# Designing a nanobody against a Digenea dynein light chain

A histidine sits among the acidic and hydrophobic side chains of one helix in the dynein light chain from Digenea. That helix and the target's N-terminal strand form most of the site for the nanobody followed here. Structures and outcomes alike are computed predictions, with nothing measured.

Target sequence: MDERKAVIKVCELDERVADEAIHEAAYALDKYQDSKEVADHLKKYFDKKYERTWHCIIGNNFGSSITHGERGLLHFTLDNRTFLLYKWG

Starting nanobody: EVQLLESGGGEVQPGGSLRLSCAASGFTLSSYYLSWYRQAPGKQREWVSTISKTGDTRYAESVKGRFTISRDNAKNTLYLQMSSLRAEDTAVYYCAAKYLSFTPGRIYRYWGQGTLVTVKP

Folding the sequences together gives this model.
């Protein structure tokens, strides 16, 4: 057994959807080295599978102030990168 | 306790087919993302394929169109159907089960013991 740290900071998604998002983020991190490609993958995945419109920001250290829809926010850290995934628009 | 046991490996001629199985005990596979990995002699373990809890599948580019991952939740078993096998597919194949715990925030990954697939030159 091994483990991978996935710290959830804020979850305003159904737990099943958040679980999917974090697994999808892990897949993207394993496939792509560039954070822009990882973010693009997540945004497109969610836009296709769920109601539009989703946004994804990835960085090591950033402040943010955003508006999001109901059940439309997930803020977490995976592989020492911080993800902000949210629905708006 | 979580246990995963692969079977179905063996020797095969190029172009041949094998079906790998991974039986789970001590837990119910339906709650897990399931994957196959492989490790050729002298190389790092590499990802082969994943199937999500809802049945969505993904494949490494090197195996697309030749391998099919599937799960049978009633039998608590993961499968890998391999066809059009090539010498470069020779490896020990491992199944893995991934679980996300929200508290603490962790993705846990459990490994099987592996089954050897040898594709003759």
């Amino acid at each position: 057994m091994d483990e991978r740290k996935a710290v959830i900071k804020v979850c305003e998604l159904d737990e099943r959807v958040a679980d999917e998002a974090i697994h999808e983020a892990a897949y993207a991190l394993d496939k792509y080295q560039d954070s822009k490609e990882v973010a693009d993958h997540l945004k497109k995945y969610f836009d296709k599978k769920y109601e539009r419109t989703w946004h994804c920001i990835i960085g090591n250290n950033f402040g943010s102030s955003i508006t999001h829809g109901e059940r439309g926010l997930l803020h977490f850290t995976l592989d020492n990168r911080t993800f902000l995934l949210y629905k708006w628009g | 306790e979580v246990q995963l046991l692969e079977s179905g490996g063996g020797e095969v001629q190029p172009g041949g087919s094998l079906r790998l199985s991974c039986a789970a005990s001590g837990f119910t596979l339906s709650s897990y993302y399931l994957s196959w990995y492989r490790q050729a002699p002298g190389k790092q373990r590499e990802w082969v394929s994943t199937i999500s809890k809802t049945g969505d599948t993904r494949y490494a580019e090197s195996v697309k169109g030749r391998f099919t991952i599937s799960r049978d939740n009633a039998k608590n078993t993961l499968y890998l159907q391999m066809s059009s096998l090539r010498a470069e597919d020779t490896a020990v194949y491992y199944c893995a089960a991934k679980y996300l715990s929200f508290t603490p925030g962790r993705i846990y990954r459990y490994w099987g013991q592996g089954t050897l697939v040898t594709v003759k030159p």

Numbering runs sequentially along each chain, without an antibody scheme. In the starting model, the binder's CDR3 loop lies along the target strand, with Gly105, Ile107 and Arg109 making backbone hydrogen bonds to target Ala6, Arg4 and Asp2. Binder Tyr33 rests against the histidine, His23, while CDR2 supplies salt bridges. Each candidate mutates the running best, which changes only when a candidate beats it.

1. Is complex formation favoured or disfavoured by p.Lys98Thr? Result: strongly disfavoured, the prediction says. Lys98, in the binder's CDR3, only grazes target His23, yet with threonine the nanobody cannot be placed reliably. So slight a contact does not explain the loss.

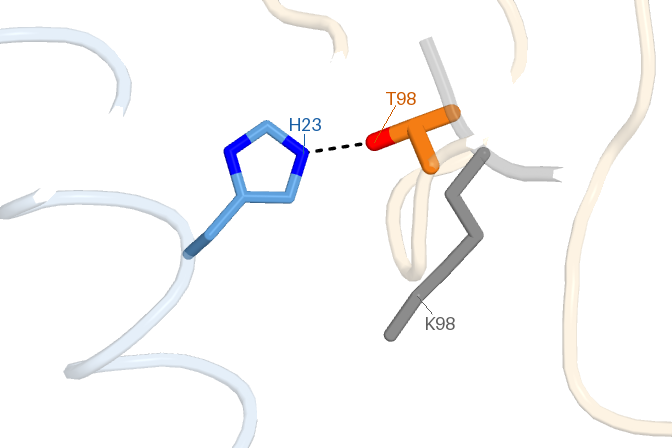
The p.Lys98Thr site with target His23, showing the old side chain in gray, the new in orange and the target in blue. Dashes in these pictures mark polar contacts in a single prediction; a bond that most other predictions lack is treated as absent in the text.

2. Would p.Tyr108Arg tighten or loosen the grip on the target? Result: loosen it greatly, as modelled. The CDR3 tyrosine lies against target Met1 and Glu3. Arginine still reaches Met1 and forms a salt bridge with Glu3, which suggests that a charge pair cannot replace the ring's broad surface.

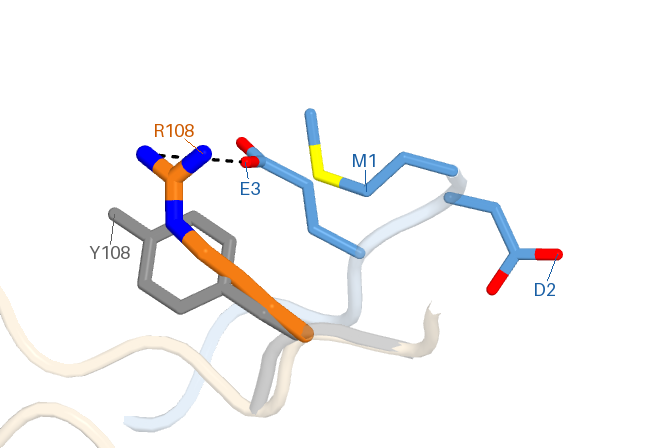
The p.Tyr108Arg site with target Met1, Asp2 and Glu3.

3. Does p.Ile107Leu affect how the nanobody binds? Result: it seems to, as predicted binding weakens. Leucine keeps this CDR3 position's backbone bond to target Arg4 and adds packing against Arg4 and His23. The extra contact does not pay, perhaps because isoleucine, branched at its beta carbon, better suits an extended strand.

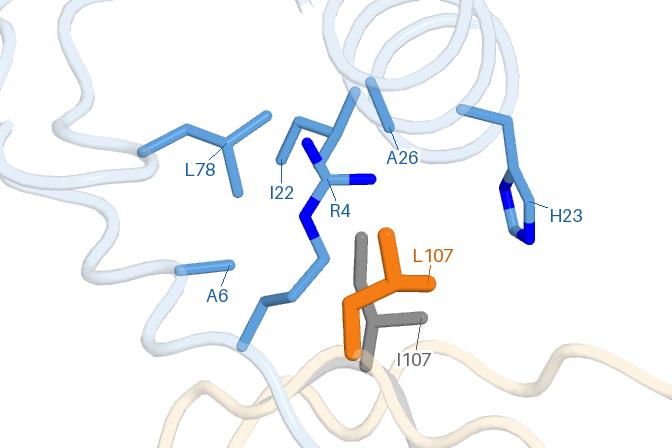
The p.Ile107Leu site with target Arg4, Ala6, Ile22 and His23.

4. Is p.Lys98Leu + p.Leu100Gln an improvement in binding? Result: no, a large predicted regression. Binder Leu100 in CDR3 sits against target Asp19 and Ile22, and Lys98 skims His23. The candidate has no dependable docking arrangement. Polar glutamine may suit Ile22 poorly, but either mutation could be responsible.

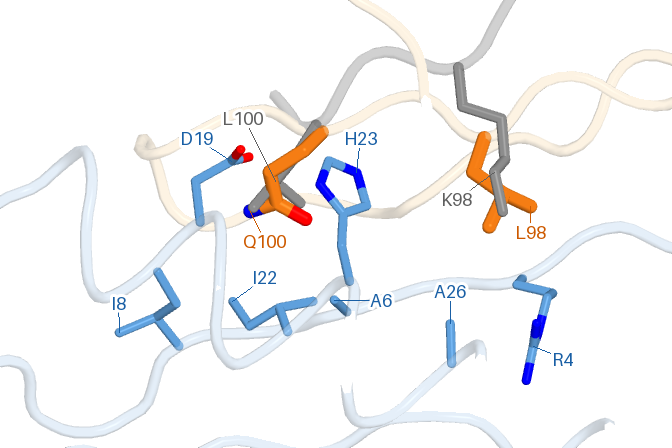
The p.Lys98Leu + p.Leu100Gln sites with target Asp19, Ile22 and His23.

5. Does p.Arg106Leu favour or disfavour the complex? Result: it is computed to disfavour it heavily. Arg106 in CDR3 lies across target Glu3 and Lys5, forming a salt bridge with Glu3. Leucine cannot make that bridge, and the binder's placement becomes uncertain.

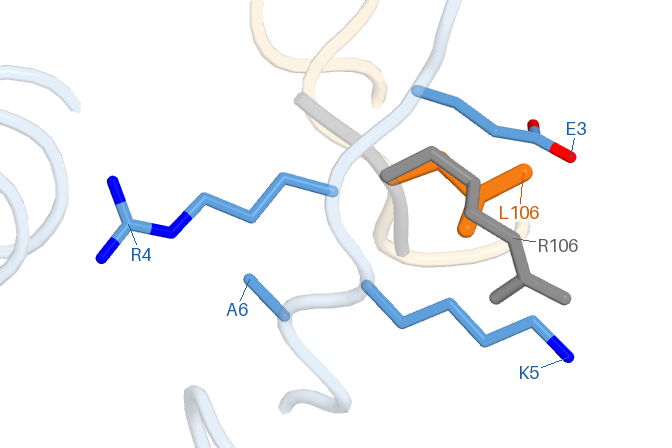
The p.Arg106Leu site with target residues Glu3 through Ala6.

6. Would p.Phe102Arg + p.Arg106Ser tighten or loosen the grip? Result: loosen it, by prediction. Phe102 in CDR3 covers target Ile8, Glu15, Ala18 and Asp19. Arginine keeps the packing on Ile8 and Glu15, bonds to the Glu15 backbone and pairs with both acids. Binder Ser106 stays against target Glu3, trading the salt bridge for a hydrogen bond and losing Lys5, while binder Ile107 gains contact with target Ile22. Neither mutation's share of the decline can be separated.

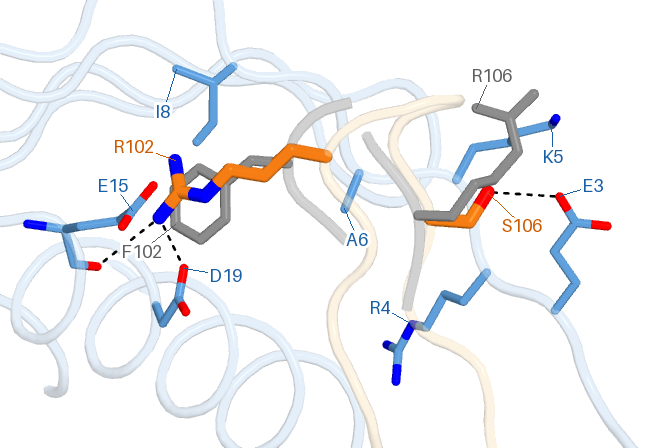
The p.Phe102Arg + p.Arg106Ser sites with target Glu3, Ile8, Glu15 and Asp19.

7. Does p.Arg106Trp make a difference to binding? Result: apparently so, with modelled binding far weaker. Arginine's contacts with target Glu3 and Lys5 give way to a complex too uncertain to interpret. Tryptophan's bulk may fit badly beside the strand.

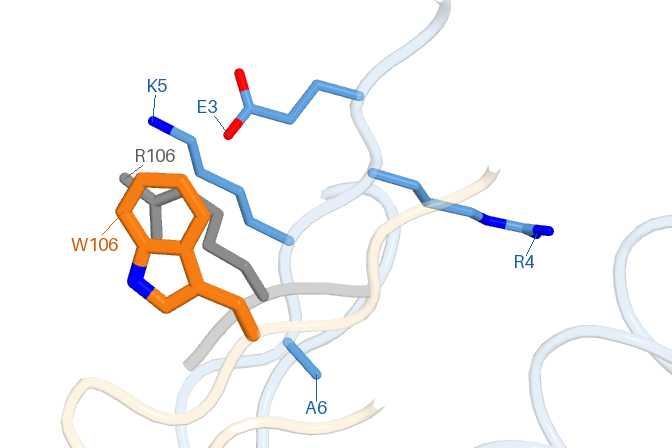
The p.Arg106Trp site with target residues Glu3 through Ala6.

8. Does p.Ile107Gln represent an improvement? Result: no, a steep regression in predicted binding. Glutamine could in principle keep isoleucine's backbone bond to target Arg4, but no trustworthy complex emerges. As with leucine, the side chain seems to matter, and glutamine gives up hydrophobicity as well as beta branching.

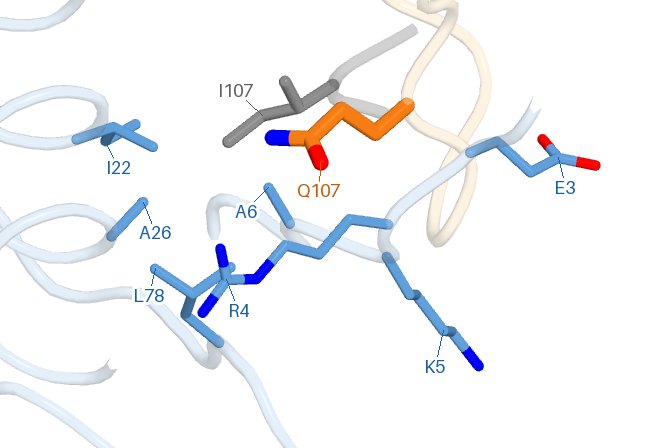
The p.Ile107Gln candidate laid onto the earlier design's pose, with target Arg4, Ala6 and Ile22.

9. Is complex formation favoured or disfavoured by p.Tyr33Asn + p.Leu100Val? Result: sharply disfavoured in the model. Both mutations shrink binder side chains that meet the target helix, CDR1's Tyr33 at His23 and Leu100 at Asp19 and Ile22. The nanobody finds no clear position, possibly through lost packing at either site or both.

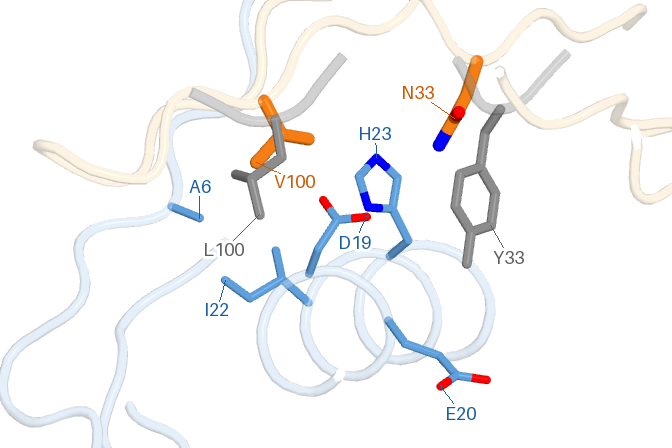
The p.Tyr33Asn + p.Leu100Val sites with target Asp19, Ile22 and His23.

10. Would p.Arg106Val tighten or loosen the hold on the target? Result: it is predicted to tighten it. Valine touches target Glu3 but gives up the salt bridge and the Lys5 contact, so arginine's charge appears dispensable. A compact, beta-branched residue may support strand pairing in a way that leucine and tryptophan do not. This candidate becomes the running best.

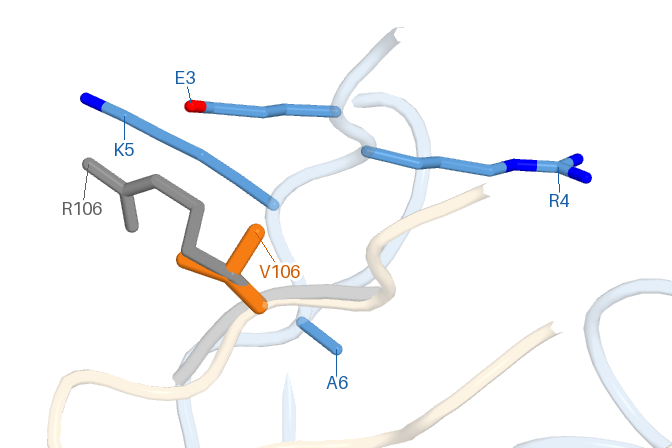
The p.Arg106Val site with target residues Glu3 through Ala6.

11. With Val106 in place, does p.Ile107Gln affect binding? Result: it seems to, with expected binding much weaker. Where isoleucine pairs with the backbone of target Arg4, glutamine again leaves the complex unresolved. The new neighbour does not rescue it.

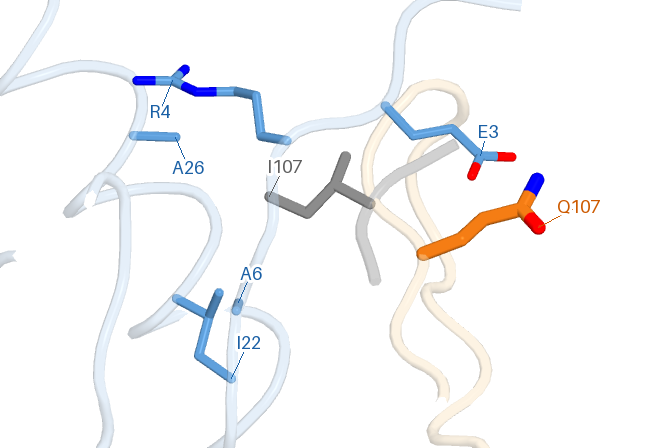
The p.Ile107Gln site with target Glu3, Arg4, Ala6 and Ile22.

12. Does p.Phe102Pro improve on the running best? Result: no, it is a major computed regression. Proline removes the aromatic ring lying over target Ile8, Glu15, Ala18 and Asp19, and no reliable fit is found. Lost surface and a constrained CDR3 backbone are both plausible causes.

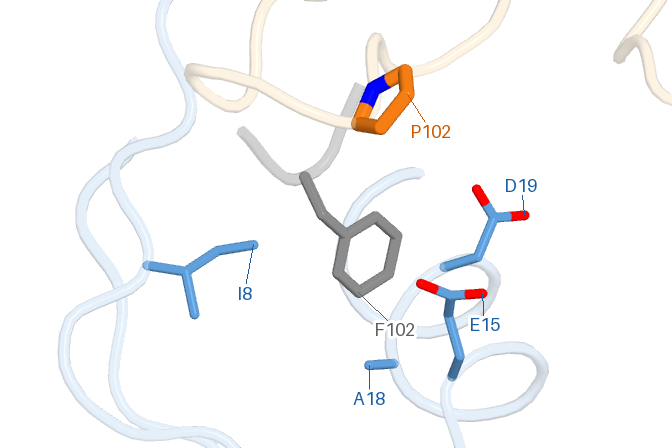
The p.Phe102Pro candidate laid onto the earlier design's pose, with target Ile8, Glu15, Ala18 and Asp19.

13. Is the complex favoured or disfavoured by p.Arg58Lys? Result: favoured, according to the prediction. At this CDR2 position, lysine keeps both the salt bridge to target Glu24 and the packing against Tyr27. Elsewhere, binder Tyr108 loses contact with target Met1. These contacts leave the gain unexplained. Lys58 joins Val106 in the running best.

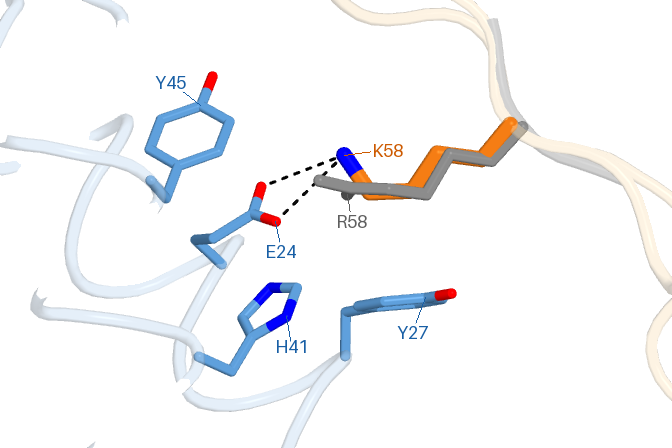
The p.Arg58Lys site with target Glu24, Tyr27, His41 and Tyr45.

14. Would p.Val106Thr + p.Arg109Tyr tighten or loosen the grip? Result: loosen it considerably, in the model. Threonine meets target Glu3 as valine does. Further along CDR3, Tyr109 keeps the backbone bond and packing with target Asp2, loses the salt bridge, and both touches and hydrogen-bonds to target Arg4. Binder Ile107 and Tyr108 gain packing on target Arg4 and Met1, respectively. Threonine's polarity or tyrosine's bulk might outweigh these additions, but neither is tested alone.

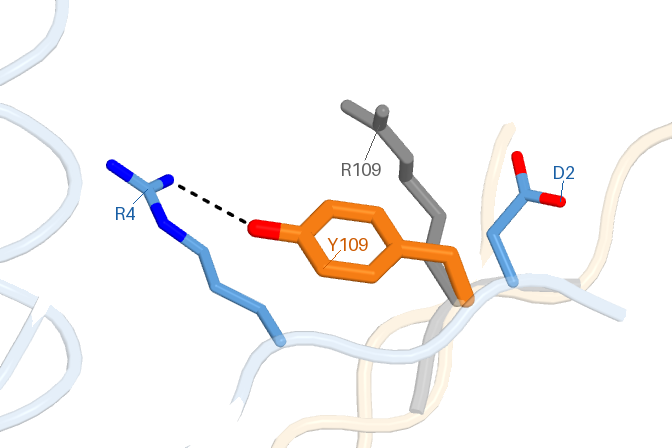
The p.Arg109Tyr site with target Asp2 and Arg4.

15. Does p.Leu100Phe + p.Arg109Thr change how the nanobody binds? Result: it seems to, and predicted binding improves. Binder Phe100 keeps target Ile22 and exchanges Asp19 for the hydrophobic Ala6 and Ile8. Binder Thr109 retains only the backbone bond to target Asp2. Binder Ile107 now nestles against target Arg4, Ala6 and Ile22, while Phe102 lets go of Ile8. Better hydrophobic filling or threonine's preference for strands could contribute, so neither gets sole credit. Both enter the running best.

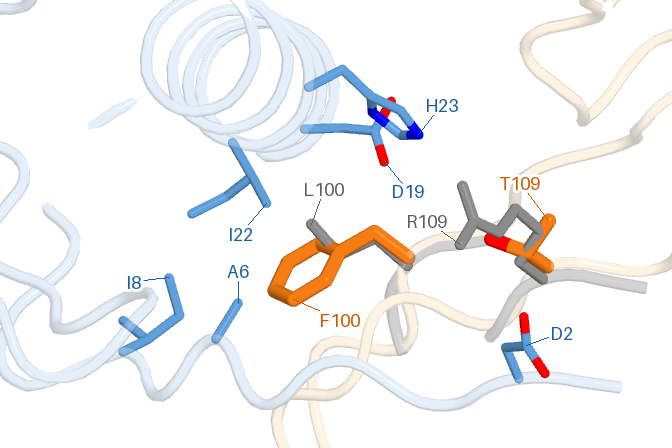
The p.Leu100Phe + p.Arg109Thr sites with target Asp2, Ala6, Ile8 and Ile22.

16. Is p.Phe102Gln an improvement in binding? Result: no, the prediction is far poorer. Phenylalanine rests on target Glu15, Ala18 and Asp19, whereas glutamine yields no convincing complex. Together with the arginine and proline candidates, this suggests that the patch prefers a broad nonpolar ring despite its acids.

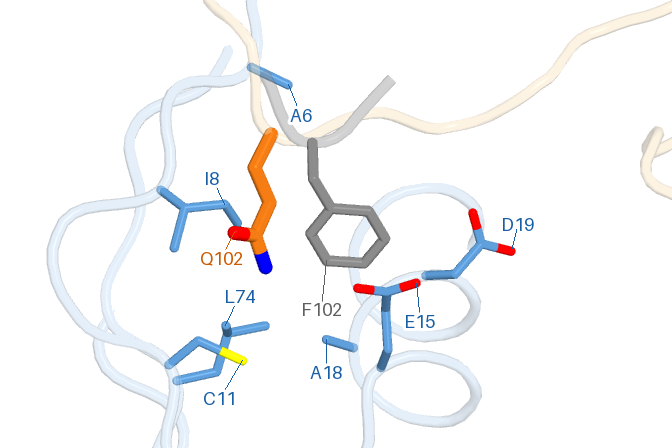
The p.Phe102Gln candidate laid onto the earlier design's pose, with target Glu15, Ala18 and Asp19.

The overall best is candidate 15, carrying p.Arg58Lys + p.Leu100Phe + p.Arg106Val + p.Arg109Thr. Its interface is confidently modelled, and it is predicted to bind far better than the starting nanobody.

Final sequence: EVQLLESGGGEVQPGGSLRLSCAASGFTLSSYYLSWYRQAPGKQREWVSTISKTGDTKYAESVKGRFTISRDNAKNTLYLQMSSLRAEDTAVYYCAAKYFSFTPGVIYTYWGQGTLVTVKP

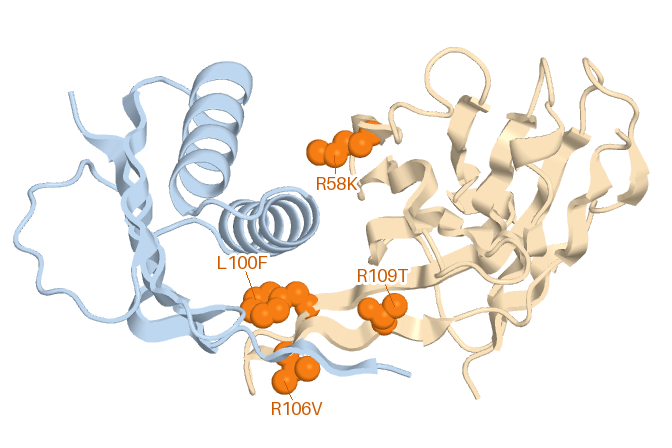
The whole final complex, with the target in pale blue, the binder in pale orange and side chains that differ from the start as orange spheres.

Against this target, the predictions favour a CDR3 that pairs with the N-terminal strand, through backbone bonds from binder positions 105, 107 and 109 to target Ala6, Arg4 and Asp2. Small or medium beta-branched hydrophobic residues do best at 106 and 107, namely valine and isoleucine. Threonine serves at 109, at least alongside Phe100.

The favoured design surrounds that pairing with aromatic rings: binder Phe100 on target Ala6, Ile8 and Ile22, Phe102 on Glu15, Ala18 and Asp19, and Tyr108 on Met1 and Glu3. It keeps binder Tyr33 against target His23, retains Lys98, and prefers lysine to arginine at 58, opposite target Glu24. Binder Trp47, Lys53, Asp56, Tyr110 and Trp111 also make contacts but are untested.

The predictions argue against threonine at binder position 98, proline or glutamine at 102, leucine or tryptophan at 106, and leucine or glutamine at 107. They also discourage trading an aromatic ring for a salt bridge: acidic as this site is, both candidates that make that trade are predicted to bind less well.